Fitting a helical minibinder to a RelE/ParE family toxin

A surface that mixes carboxylates with exposed hydrocarbon poses a chemical problem: water solvates the charges well, and a binder that displaces it must offer something in return. The site studied here, on a type II toxin-antitoxin system RelE/ParE family toxin from Aurantimonas, was such a surface. All structures and outcomes below were computed, and none was tested at the bench.

The target sequence was: MPLDVRFDPHAERDLDAIGEFIAKDSPANAVRFLDRVEGFCQKLAEFPEKGRARPDIAPGIRSYSFELRVQVAYRVEDDHLVILRILYAGQRYEDTPD

The starting binder, 84 residues long, was: MTEEDKKKIKNKRDIIQNLKKSRRRKQIEAIGHLKEIKKKAPSGKATKEDYEDAIEVIEQALDLKKQIKEETAELEELIKEAEQ

Folding the sequences together gives this model.
């Protein structure tokens, strides 16, 4: 039973920054990467319990590694999945700007 | 809130998400144009058309950002009305 996927404004800014970073080397690779991240978030909505619980951040937050370089932080709501942050290249949740 | 209200809200959210994806892709396209200009300029090969193409794509991204703001405001009104 897949949940509807929603992106927090902070996660939208994360996608912008990652996309711009990759695009400096390859605009085509940036588009392909963003497509894979979106597809992963949709798959995560099918099995939201797969992520590691992160009570160290806050109750209800989970994280999951995607392609080893990306961490997706999210929260499961009753009728949707909220993507909170998308952290690239070892970036940690607590170290990200607001 | 009614099921009709929920459907209208979901549809508007989907529109907004698609606009955000489109805006992000335009931003990446703009970067591509700027990279080509950066390569061409030292050798004198960058043309007026190269700059005009980059500006057009940047303007398209800005227009999408404006549309997102407008649709988001409409979404907020839909939610407000549905919750009365």
């Amino acid at each position: 039973m897949p949940l509807d996927v929603r992106f927090d404004p902070h996660a939208e800014r994360d996608l912008d920054a990652i996309g711009e970073f990759i695009a400096k080397d390859s605009p085509a690779n940036a588009v392909r990467f963003l497509d894979r991240v979106e597809g992963f978030c949709q798959k995560l909505a099918e099995f939201p319990e797969k992520g590691r619980a992160r009570p160290d951040i806050a109750p209800g937050i989970r994280s999951y590694s995607f392609e080893l370089r990306v961490q997706v932080a999210y929260r499961v709501e009753d009728d949707h999945l909220v993507i909170l942050r998308i952290l690239y290249a070892g970036q940690r949740y607590e170290d990200t700007p607001d | 809130m009614t099921e009709e209200d929920k459907k209208k809200i979901k549809n508007k959210r989907d529109i907004i998400q698609n606009l955000k994806k489109s805006r992000r892709r335009k931003q990446i396209e703009a970067i591509g144009h700027l990279k080509e200009i950066k390569k061409k300029a030292p050798s004198g090969k960058a043309t007026k058309e190269d700059y005009e193409d980059a500006i057009e794509v940047i303007e398209q991204a800005l227009d999408l950002k404006k549309q997102i703001k407008e649709e988001t405001a409409e979404l907020e009104e839909l939610i407000k009305e549905a919750e009365q």

Each trial applied one or more swaps to the working design, meaning the best binder so far. Every swapped residue lay in the binder's first helix.

Trial 1 changed Arg13 to Lys, Arg23 to Tyr and Arg25 to Thr. Arg13 had rested against the target's like-charged Arg6, while Arg23 and Arg25 had formed salt bridges with target Asp16 and Asp35. The variant was predicted to bind far worse, and it had no reliable placement on the target. Losing both bridges may have been responsible, but the swaps could not be judged separately.

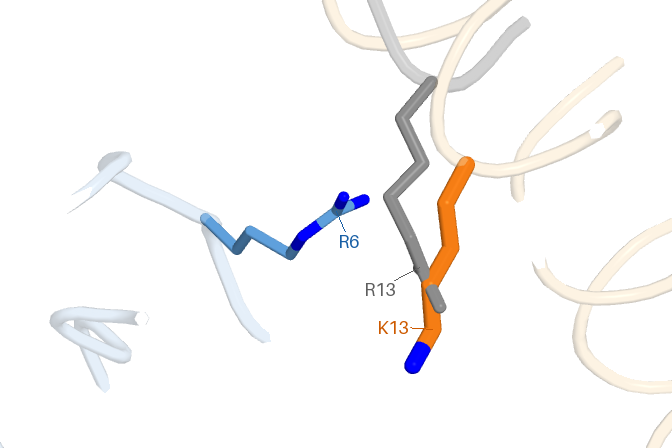
Arg13 to Lys near target Arg6, with the old side chain gray, the new one orange and the target blue. Here and below, any dashes link polar atoms that lie close in one sampled model; the text goes by what most predictions agree on, which may be fewer bonds.

Trial 2 changed only Arg23, the partner of target Asp16, to Val. With this swap, the design likely ranked below the working design in predicted binding. Valine made no lasting contact, and binder Gln27 lost its hydrogen bond to target Glu20. A short, branched side chain probably suited neither the reach to the carboxylate nor the helix.

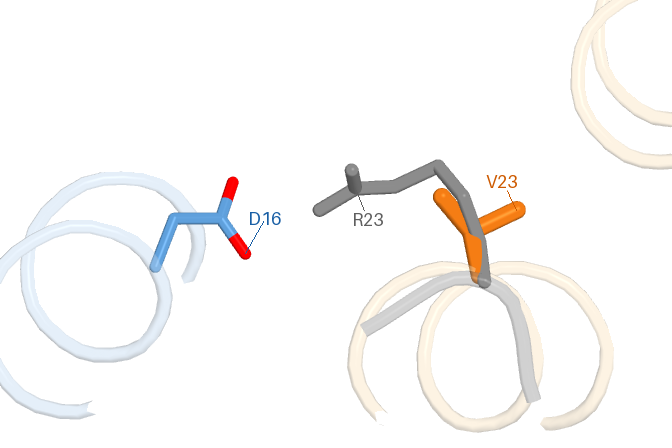
Arg23 to Val near target Asp16.

Trial 3 changed Arg13 to Asp, Lys20 to Tyr and Lys35 to Tyr. Arg13 had adjoined target Arg6, and Lys20 had bridged to target Glu12. Lys35 had lain against target Lys24 and Pro27, hydrogen bonding to the former's backbone. Here, predicted binding got much worse. Asp13 gained a salt bridge to Arg6, but the tyrosines kept only packing against Glu12 and Lys24. The losses, or the bulk of the rings, apparently outweighed the new charge pair.

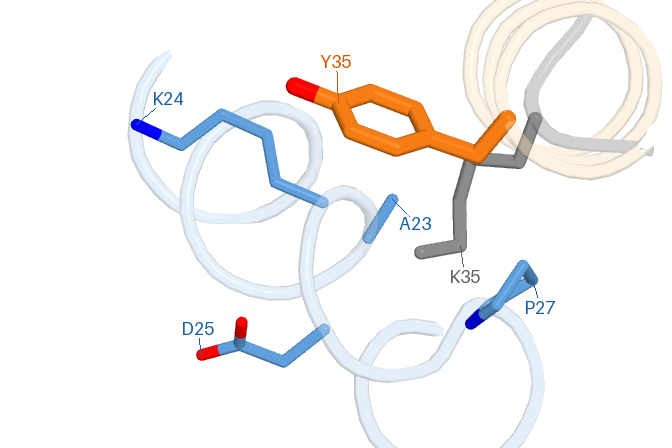
Lys35 to Tyr near target Ala23, Lys24, Asp25 and Pro27.

Trial 4 changed Lys20 to Arg, Arg24 to Asn and Arg25 to Phe. Lys20 and Arg25 had paired with target Glu12 and Asp35. Arg24 had bridged target Glu12 and Asp16, hydrogen bonded to the Glu12 backbone, and lain across target Leu15 and Leu34. This variant was predicted to bind far worse, and its position was uncertain. Asparagine, short and neutral, probably could not replace an arginine that used both its hydrocarbon stem and its charged tip, though the other swaps may have contributed.

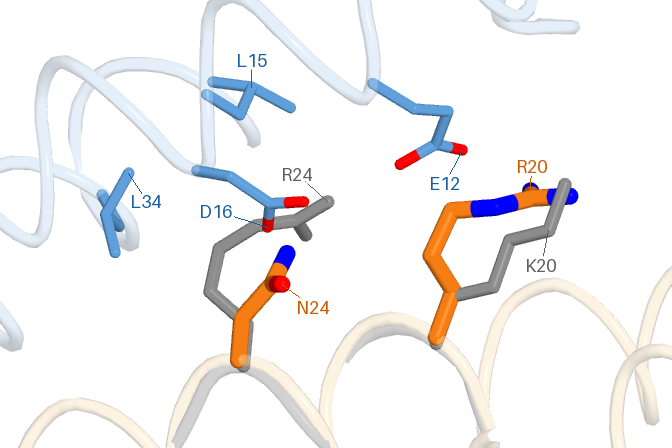
Arg24 to Asn and Lys20 to Arg, overlaid on the earlier pose, near target Glu12, Leu15, Asp16 and Leu34.

Trial 5 changed Lys20, which had bridged to target Glu12, to Gln. With glutamine, the binder likely stood alongside the working design in predicted binding. Gln20 still leaned on Glu12, suggesting that this salt bridge was dispensable. The swap was not kept.

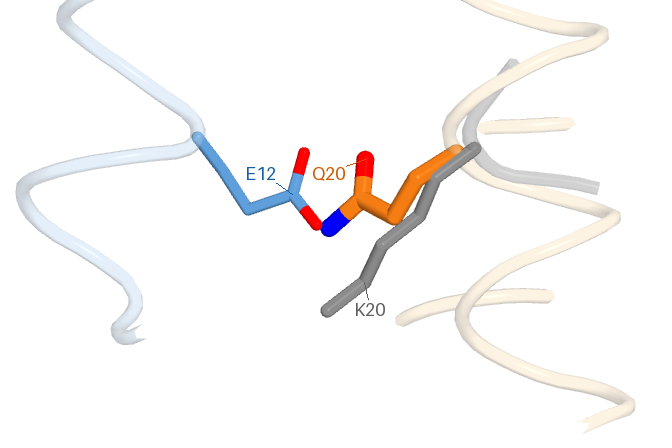
Lys20 to Gln near target Glu12.

Trial 6 changed Arg13 to Lys, Lys21 to Ala and Ile31 to Leu. Arg13 had touched target Arg6, Lys21 had bridged to target Glu38, and Ile31 had covered target Glu20 and Ala23. For this combination, predicted binding stayed about where it was, and nothing was carried forward. Contact faded at each swapped position, while binder Asp14 gained a bridge to Arg6 and binder Lys10 drew near that same positive charge. The new bridge may have compensated, or the old contacts may have mattered little.

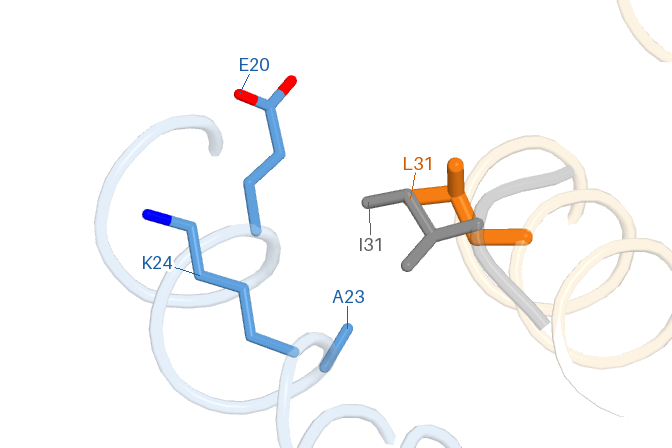
Ile31 to Leu near target Glu20, Ala23 and Lys24.

Trial 7 changed Ile28 to Thr. The isoleucine had nestled among target Ala23, Pro27, Ala30 and Val31. The threonine variant was predicted to bind far worse, with no dependable arrangement of the complex. Threonine kept the branching but was smaller and carried a hydroxyl, so this patch probably needed nonpolar bulk.

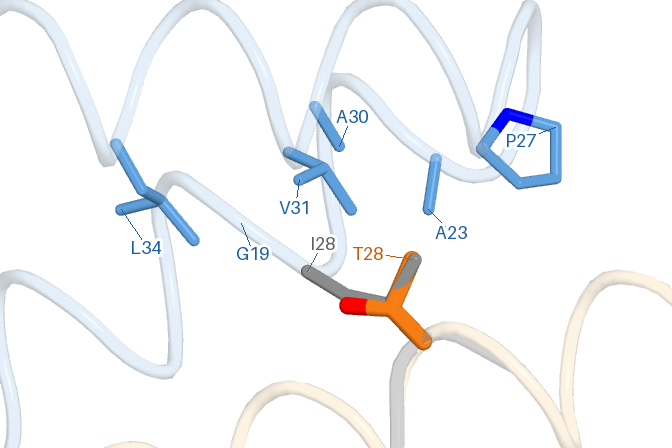
Ile28 to Thr, overlaid on the earlier pose, near target Ala23, Pro27, Ala30 and Val31.

Trial 8 changed Ile28, on that same patch, to Gln. With glutamine, the binder likely fell far below the working design in predicted binding, and again it could not be placed reliably. Extra length was no remedy, presumably because an amide found no hydrogen-bond partners among those hydrocarbon side chains.

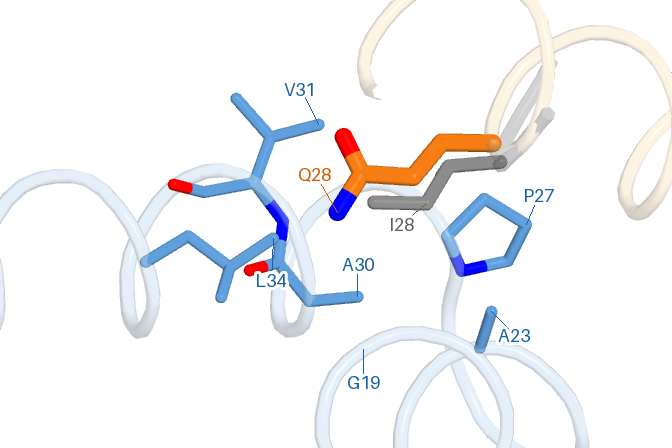
Ile28 to Gln, overlaid on the earlier pose, near target Ala23, Pro27, Ala30 and Val31.

Trial 9 changed Arg24 to Tyr, Gln27 to Arg and Ile28 to Thr. Arg24 had held target Glu12 and Asp16, Gln27 had hydrogen bonded to target Glu20, and Ile28 had covered the nonpolar patch. In this case, modelled binding got much worse, and no clear binding geometry emerged. Thr28 alone had already caused a large drop, so little could be learned about its companions.

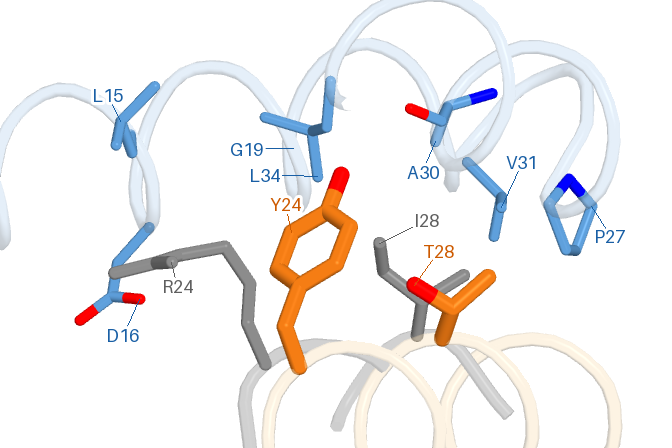
Arg24 to Tyr and Ile28 to Thr, overlaid on the earlier pose, near target Leu15, Asp16, Val31 and Leu34.

Trial 10 changed Gln27, the hydrogen-bond partner of target Glu20, to Lys. The lysine variant was predicted to bind better and became the working design. Lys27 formed a salt bridge with target Asp16, while binder Arg23 lost its own. A flexible cation plausibly suited this acidic stretch better than a neutral amide, although the exchange of bridges did not fully explain the gain.

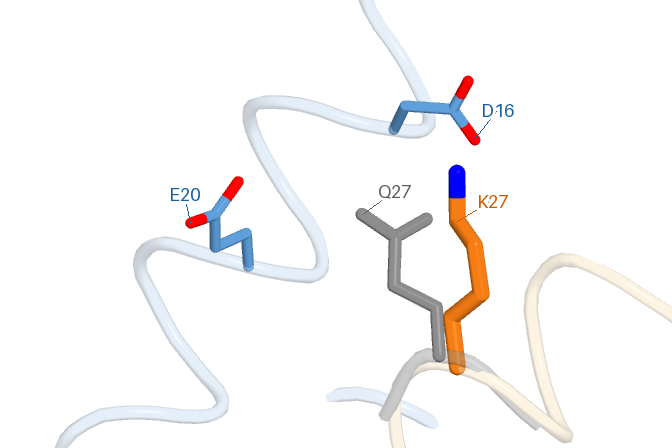
Gln27 to Lys near target Asp16 and Glu20.

Trial 11 changed Arg13 to Gly, Gln17 to Phe and Lys20 to Ala. Arg13 and Gln17 had rested on the target's strand residues Arg6 and Phe7, and Lys20 by now only grazed target Glu12. With these swaps, the binder likely ranked far below the working design in predicted binding. Phe17 still met Phe7 and Ala20 brushed Glu12, but Gly13 lost contact. Binder Arg24 also lost its backbone hydrogen bond, its packing against target Asp16 and a bridge it had acquired to target Glu38. Glycine may have loosened the helix, though its effect was not isolated.

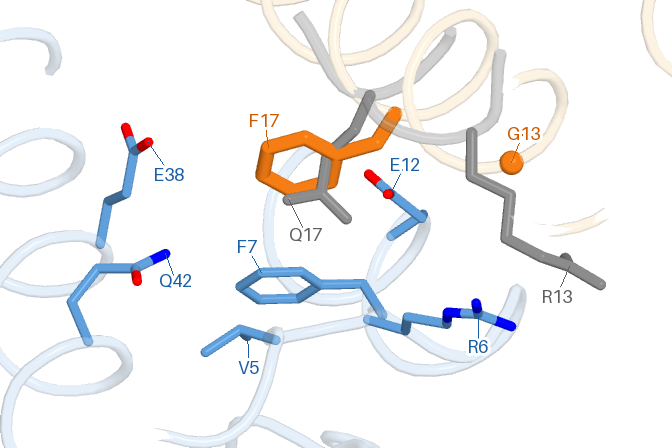
Gln17 to Phe and Arg13 to Gly near target Val5, Arg6 and Phe7.

Trial 12 changed Lys21, paired with target Glu38, to Arg. For this swap, predicted binding stayed about level, and the working design stood. Arginine kept both the packing and the bridge, so either cation seemed adequate.

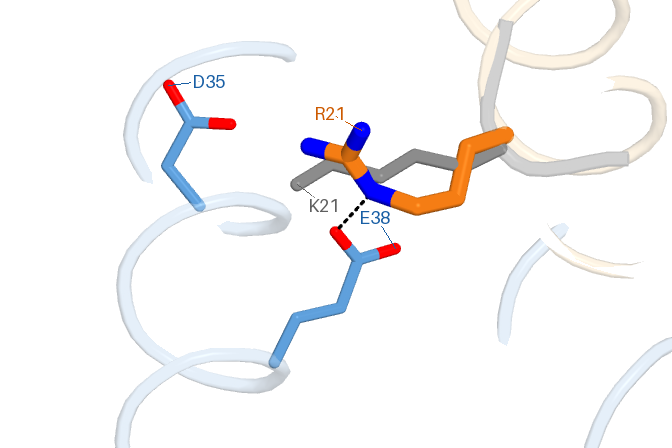
Lys21 to Arg near target Asp35 and Glu38.

Trial 13 changed Lys20 to Asn, Lys21 to Arg and Lys35 to Leu. These lysines had respectively grazed target Glu12, bridged to target Glu38, and lain on target Lys24 and Pro27 with a backbone hydrogen bond. The variant was predicted to bind better, and all three swaps entered the working design. Asn20 settled against Glu12, Arg21 kept the bridge, and Leu35 kept the packing without the hydrogen bond. Binder Arg23 regained target Asp16, and binder Lys27 lay against target Glu20. Since Arg21 alone had changed little, the gain perhaps came from a closer fit at position 20 or from leucine meeting the proline ring.

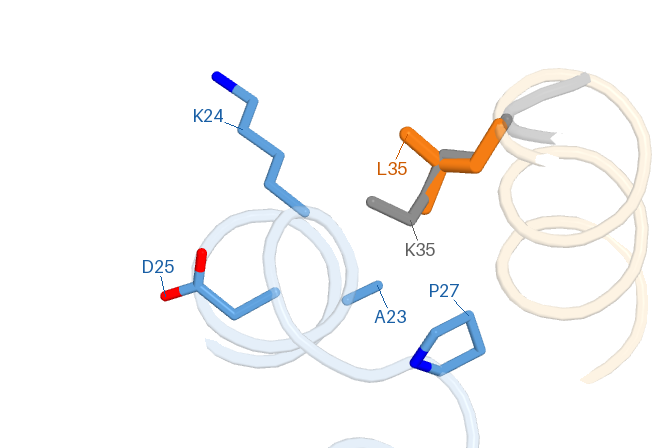
Lys35 to Leu near target Ala23, Lys24, Asp25 and Pro27.

Trial 14 changed Arg13 to Lys, Ser22 to Glu and Arg25 to Tyr. Arg13 had touched target Arg6, Ser22 had no regular partner, and Arg25 had bridged target Asp35 and Glu38. With these swaps, the binder likely ranked alongside the working design in predicted binding, and it was set aside. Lys13 skimmed Arg6 and Glu22 stayed free, while Tyr25 covered target Val31 and Leu34 and hydrogen bonded to Asp35. The ring's contacts may have offset the bridges lost there and at binder Arg23 and Arg24.

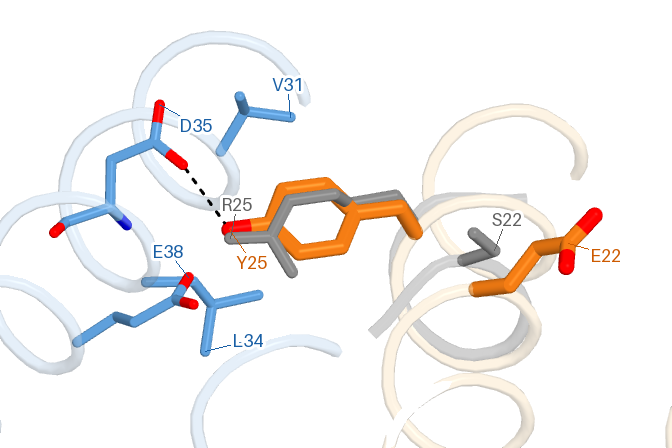
Arg25 to Tyr and Ser22 to Glu, shown with target Val31, Leu34, Asp35 and Glu38.

Trial 15 changed Lys10 to Tyr, Arg13 to Leu and Arg24 to Trp. Lys10 had bridged to target Asp4, Arg13 had touched target Arg6, and Arg24 had engaged target Glu12, Asp16 and Glu38. Here, expected binding got much worse. Tyr10 turned to target Asp78 and His80, and Leu13 stayed against Arg6. Trp24 still covered target Leu15, Asp16 and Leu34 but made none of arginine's polar bonds. Packing apparently could not replace the lost charge pairs, even with binder Arg21 and Lys27 picking up Glu12 and Asp16.

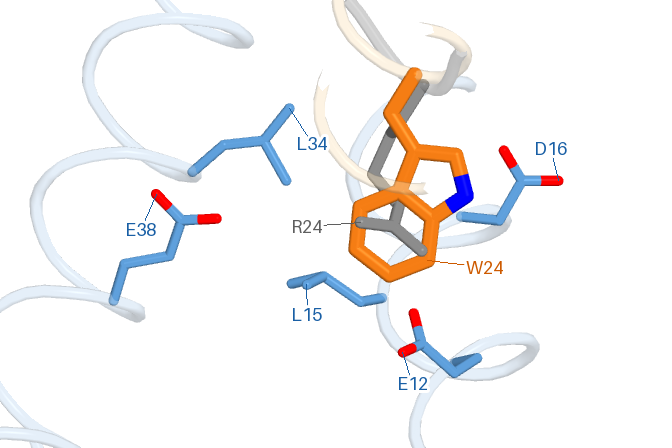
Arg24 to Trp near target Glu12, Leu15, Asp16, Leu34 and Glu38.

Trial 16 changed Arg21 to Thr, Arg24 to Ile and Leu35 to Ala. The arginines had between them bridged target Glu12, Asp16 and Glu38, and Leu35 had covered target Lys24 and Pro27. The variant was predicted to bind far worse. Thr21 and Ala35 fell out of contact, Ile24 touched only Asp16, and binder Ile28 shifted from target Val31 to Leu34. The shorter, uncharged side chains probably lacked both reach and electrostatic attraction.

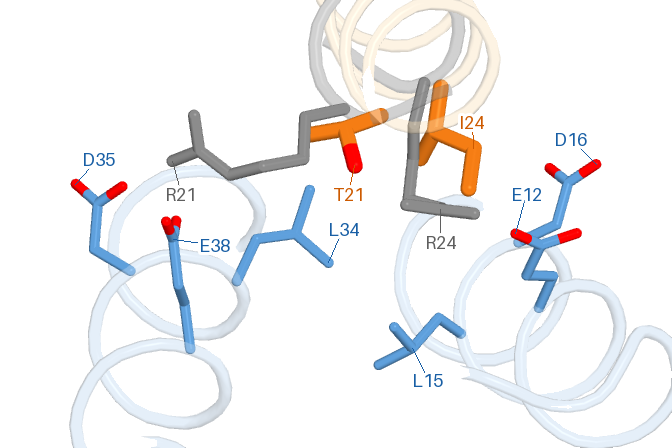
Arg24 to Ile and Arg21 to Thr near target Glu12, Asp16, Leu34 and Glu38.

Trial 17 changed Gln17 to Phe, Arg25 to Pro and Ile31 to Leu. Gln17 had touched target Phe7 and hydrogen bonded to the backbone of target Val5. Arg25 had bridged target Asp35 and Glu38, and Ile31 had covered target Glu20 and Ala23. With these swaps, the binder likely fell far below the working design in predicted binding. Phe17 kept only Phe7, Leu31 kept only Glu20, Pro25 found no partner, and binder Ile28 lost Ala23. Proline, which cannot donate a helical hydrogen bond, was a natural suspect, but Phe17 had also featured in the drop in trial 11.

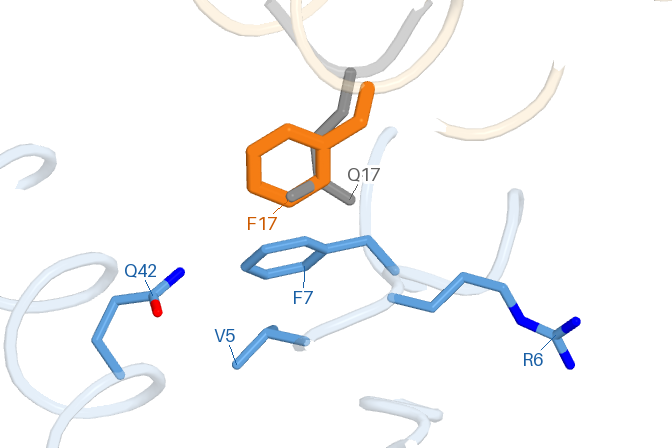
Gln17 to Phe near target Val5, Arg6, Phe7 and Gln42.

Trial 18 changed Arg13 to Lys, Arg23 to Glu and Lys27 to Met. Arg13 had adjoined target Arg6, and the other two had bridged to target Asp16 and Glu20. For this set, predicted binding stayed about where it was, and the swaps were not kept. Lys13 and Met27 only brushed their partners, Glu23 sat near the like charge of Asp16, and binder Arg24 lost Glu38 of the target. Binder Arg21 gained a bridge to target Asp35, but the contacts did not really explain such tolerance.

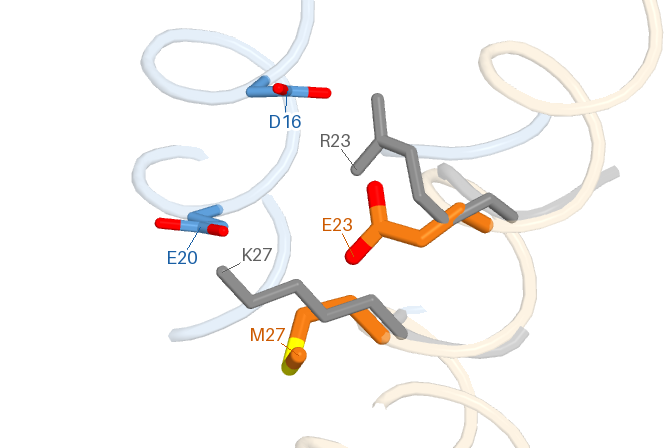
Lys27 to Met and Arg23 to Glu near target Asp16 and Glu20.

The best design overall came from trial 13 and was predicted to bind far better than the start. It carried Lys20 to Asn, Lys21 to Arg, Gln27 to Lys and Lys35 to Leu, and its interface was modelled with confidence.

Its sequence was: MTEEDKKKIKNKRDIIQNLNRSRRRKKIEAIGHLLEIKKKAPSGKATKEDYEDAIEVIEQALDLKKQIKEETAELEELIKEAEQ

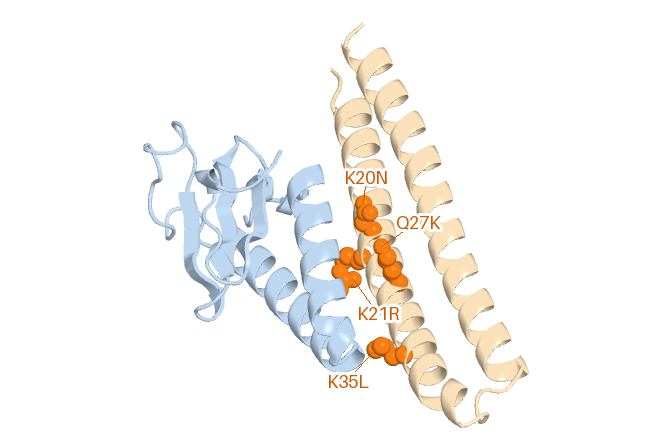
The final complex, with the target pale blue, the binder pale orange and the side chains that differ from the start as orange spheres.

The predictions favored a positively charged helix built around binder positions 24 and 28. Position 28 called for a nonpolar side chain such as isoleucine against target Ala23, Pro27, Ala30 and Val31, as single swaps showed. Position 24 favored arginine, which could cross target Leu15 and Leu34 while pairing with the surrounding acids. Every variant lacking it fared far worse, although each carried other swaps too.

Around that core, the predictions preferred lysine over glutamine at binder position 27, and Asn20, Arg21 and Leu35 as a group. The charges at binder positions 20, 21, 23, 25 and 27 could each be given up in some setting, so a salt bridge was no proof of importance. The predictions argued against polar residues at 28, valine at 23 and replacing Arg24. With less certainty, since these came only in combinations, they also discouraged aromatic rings at 17, 20 and 35, and glycine or proline within the binding helix.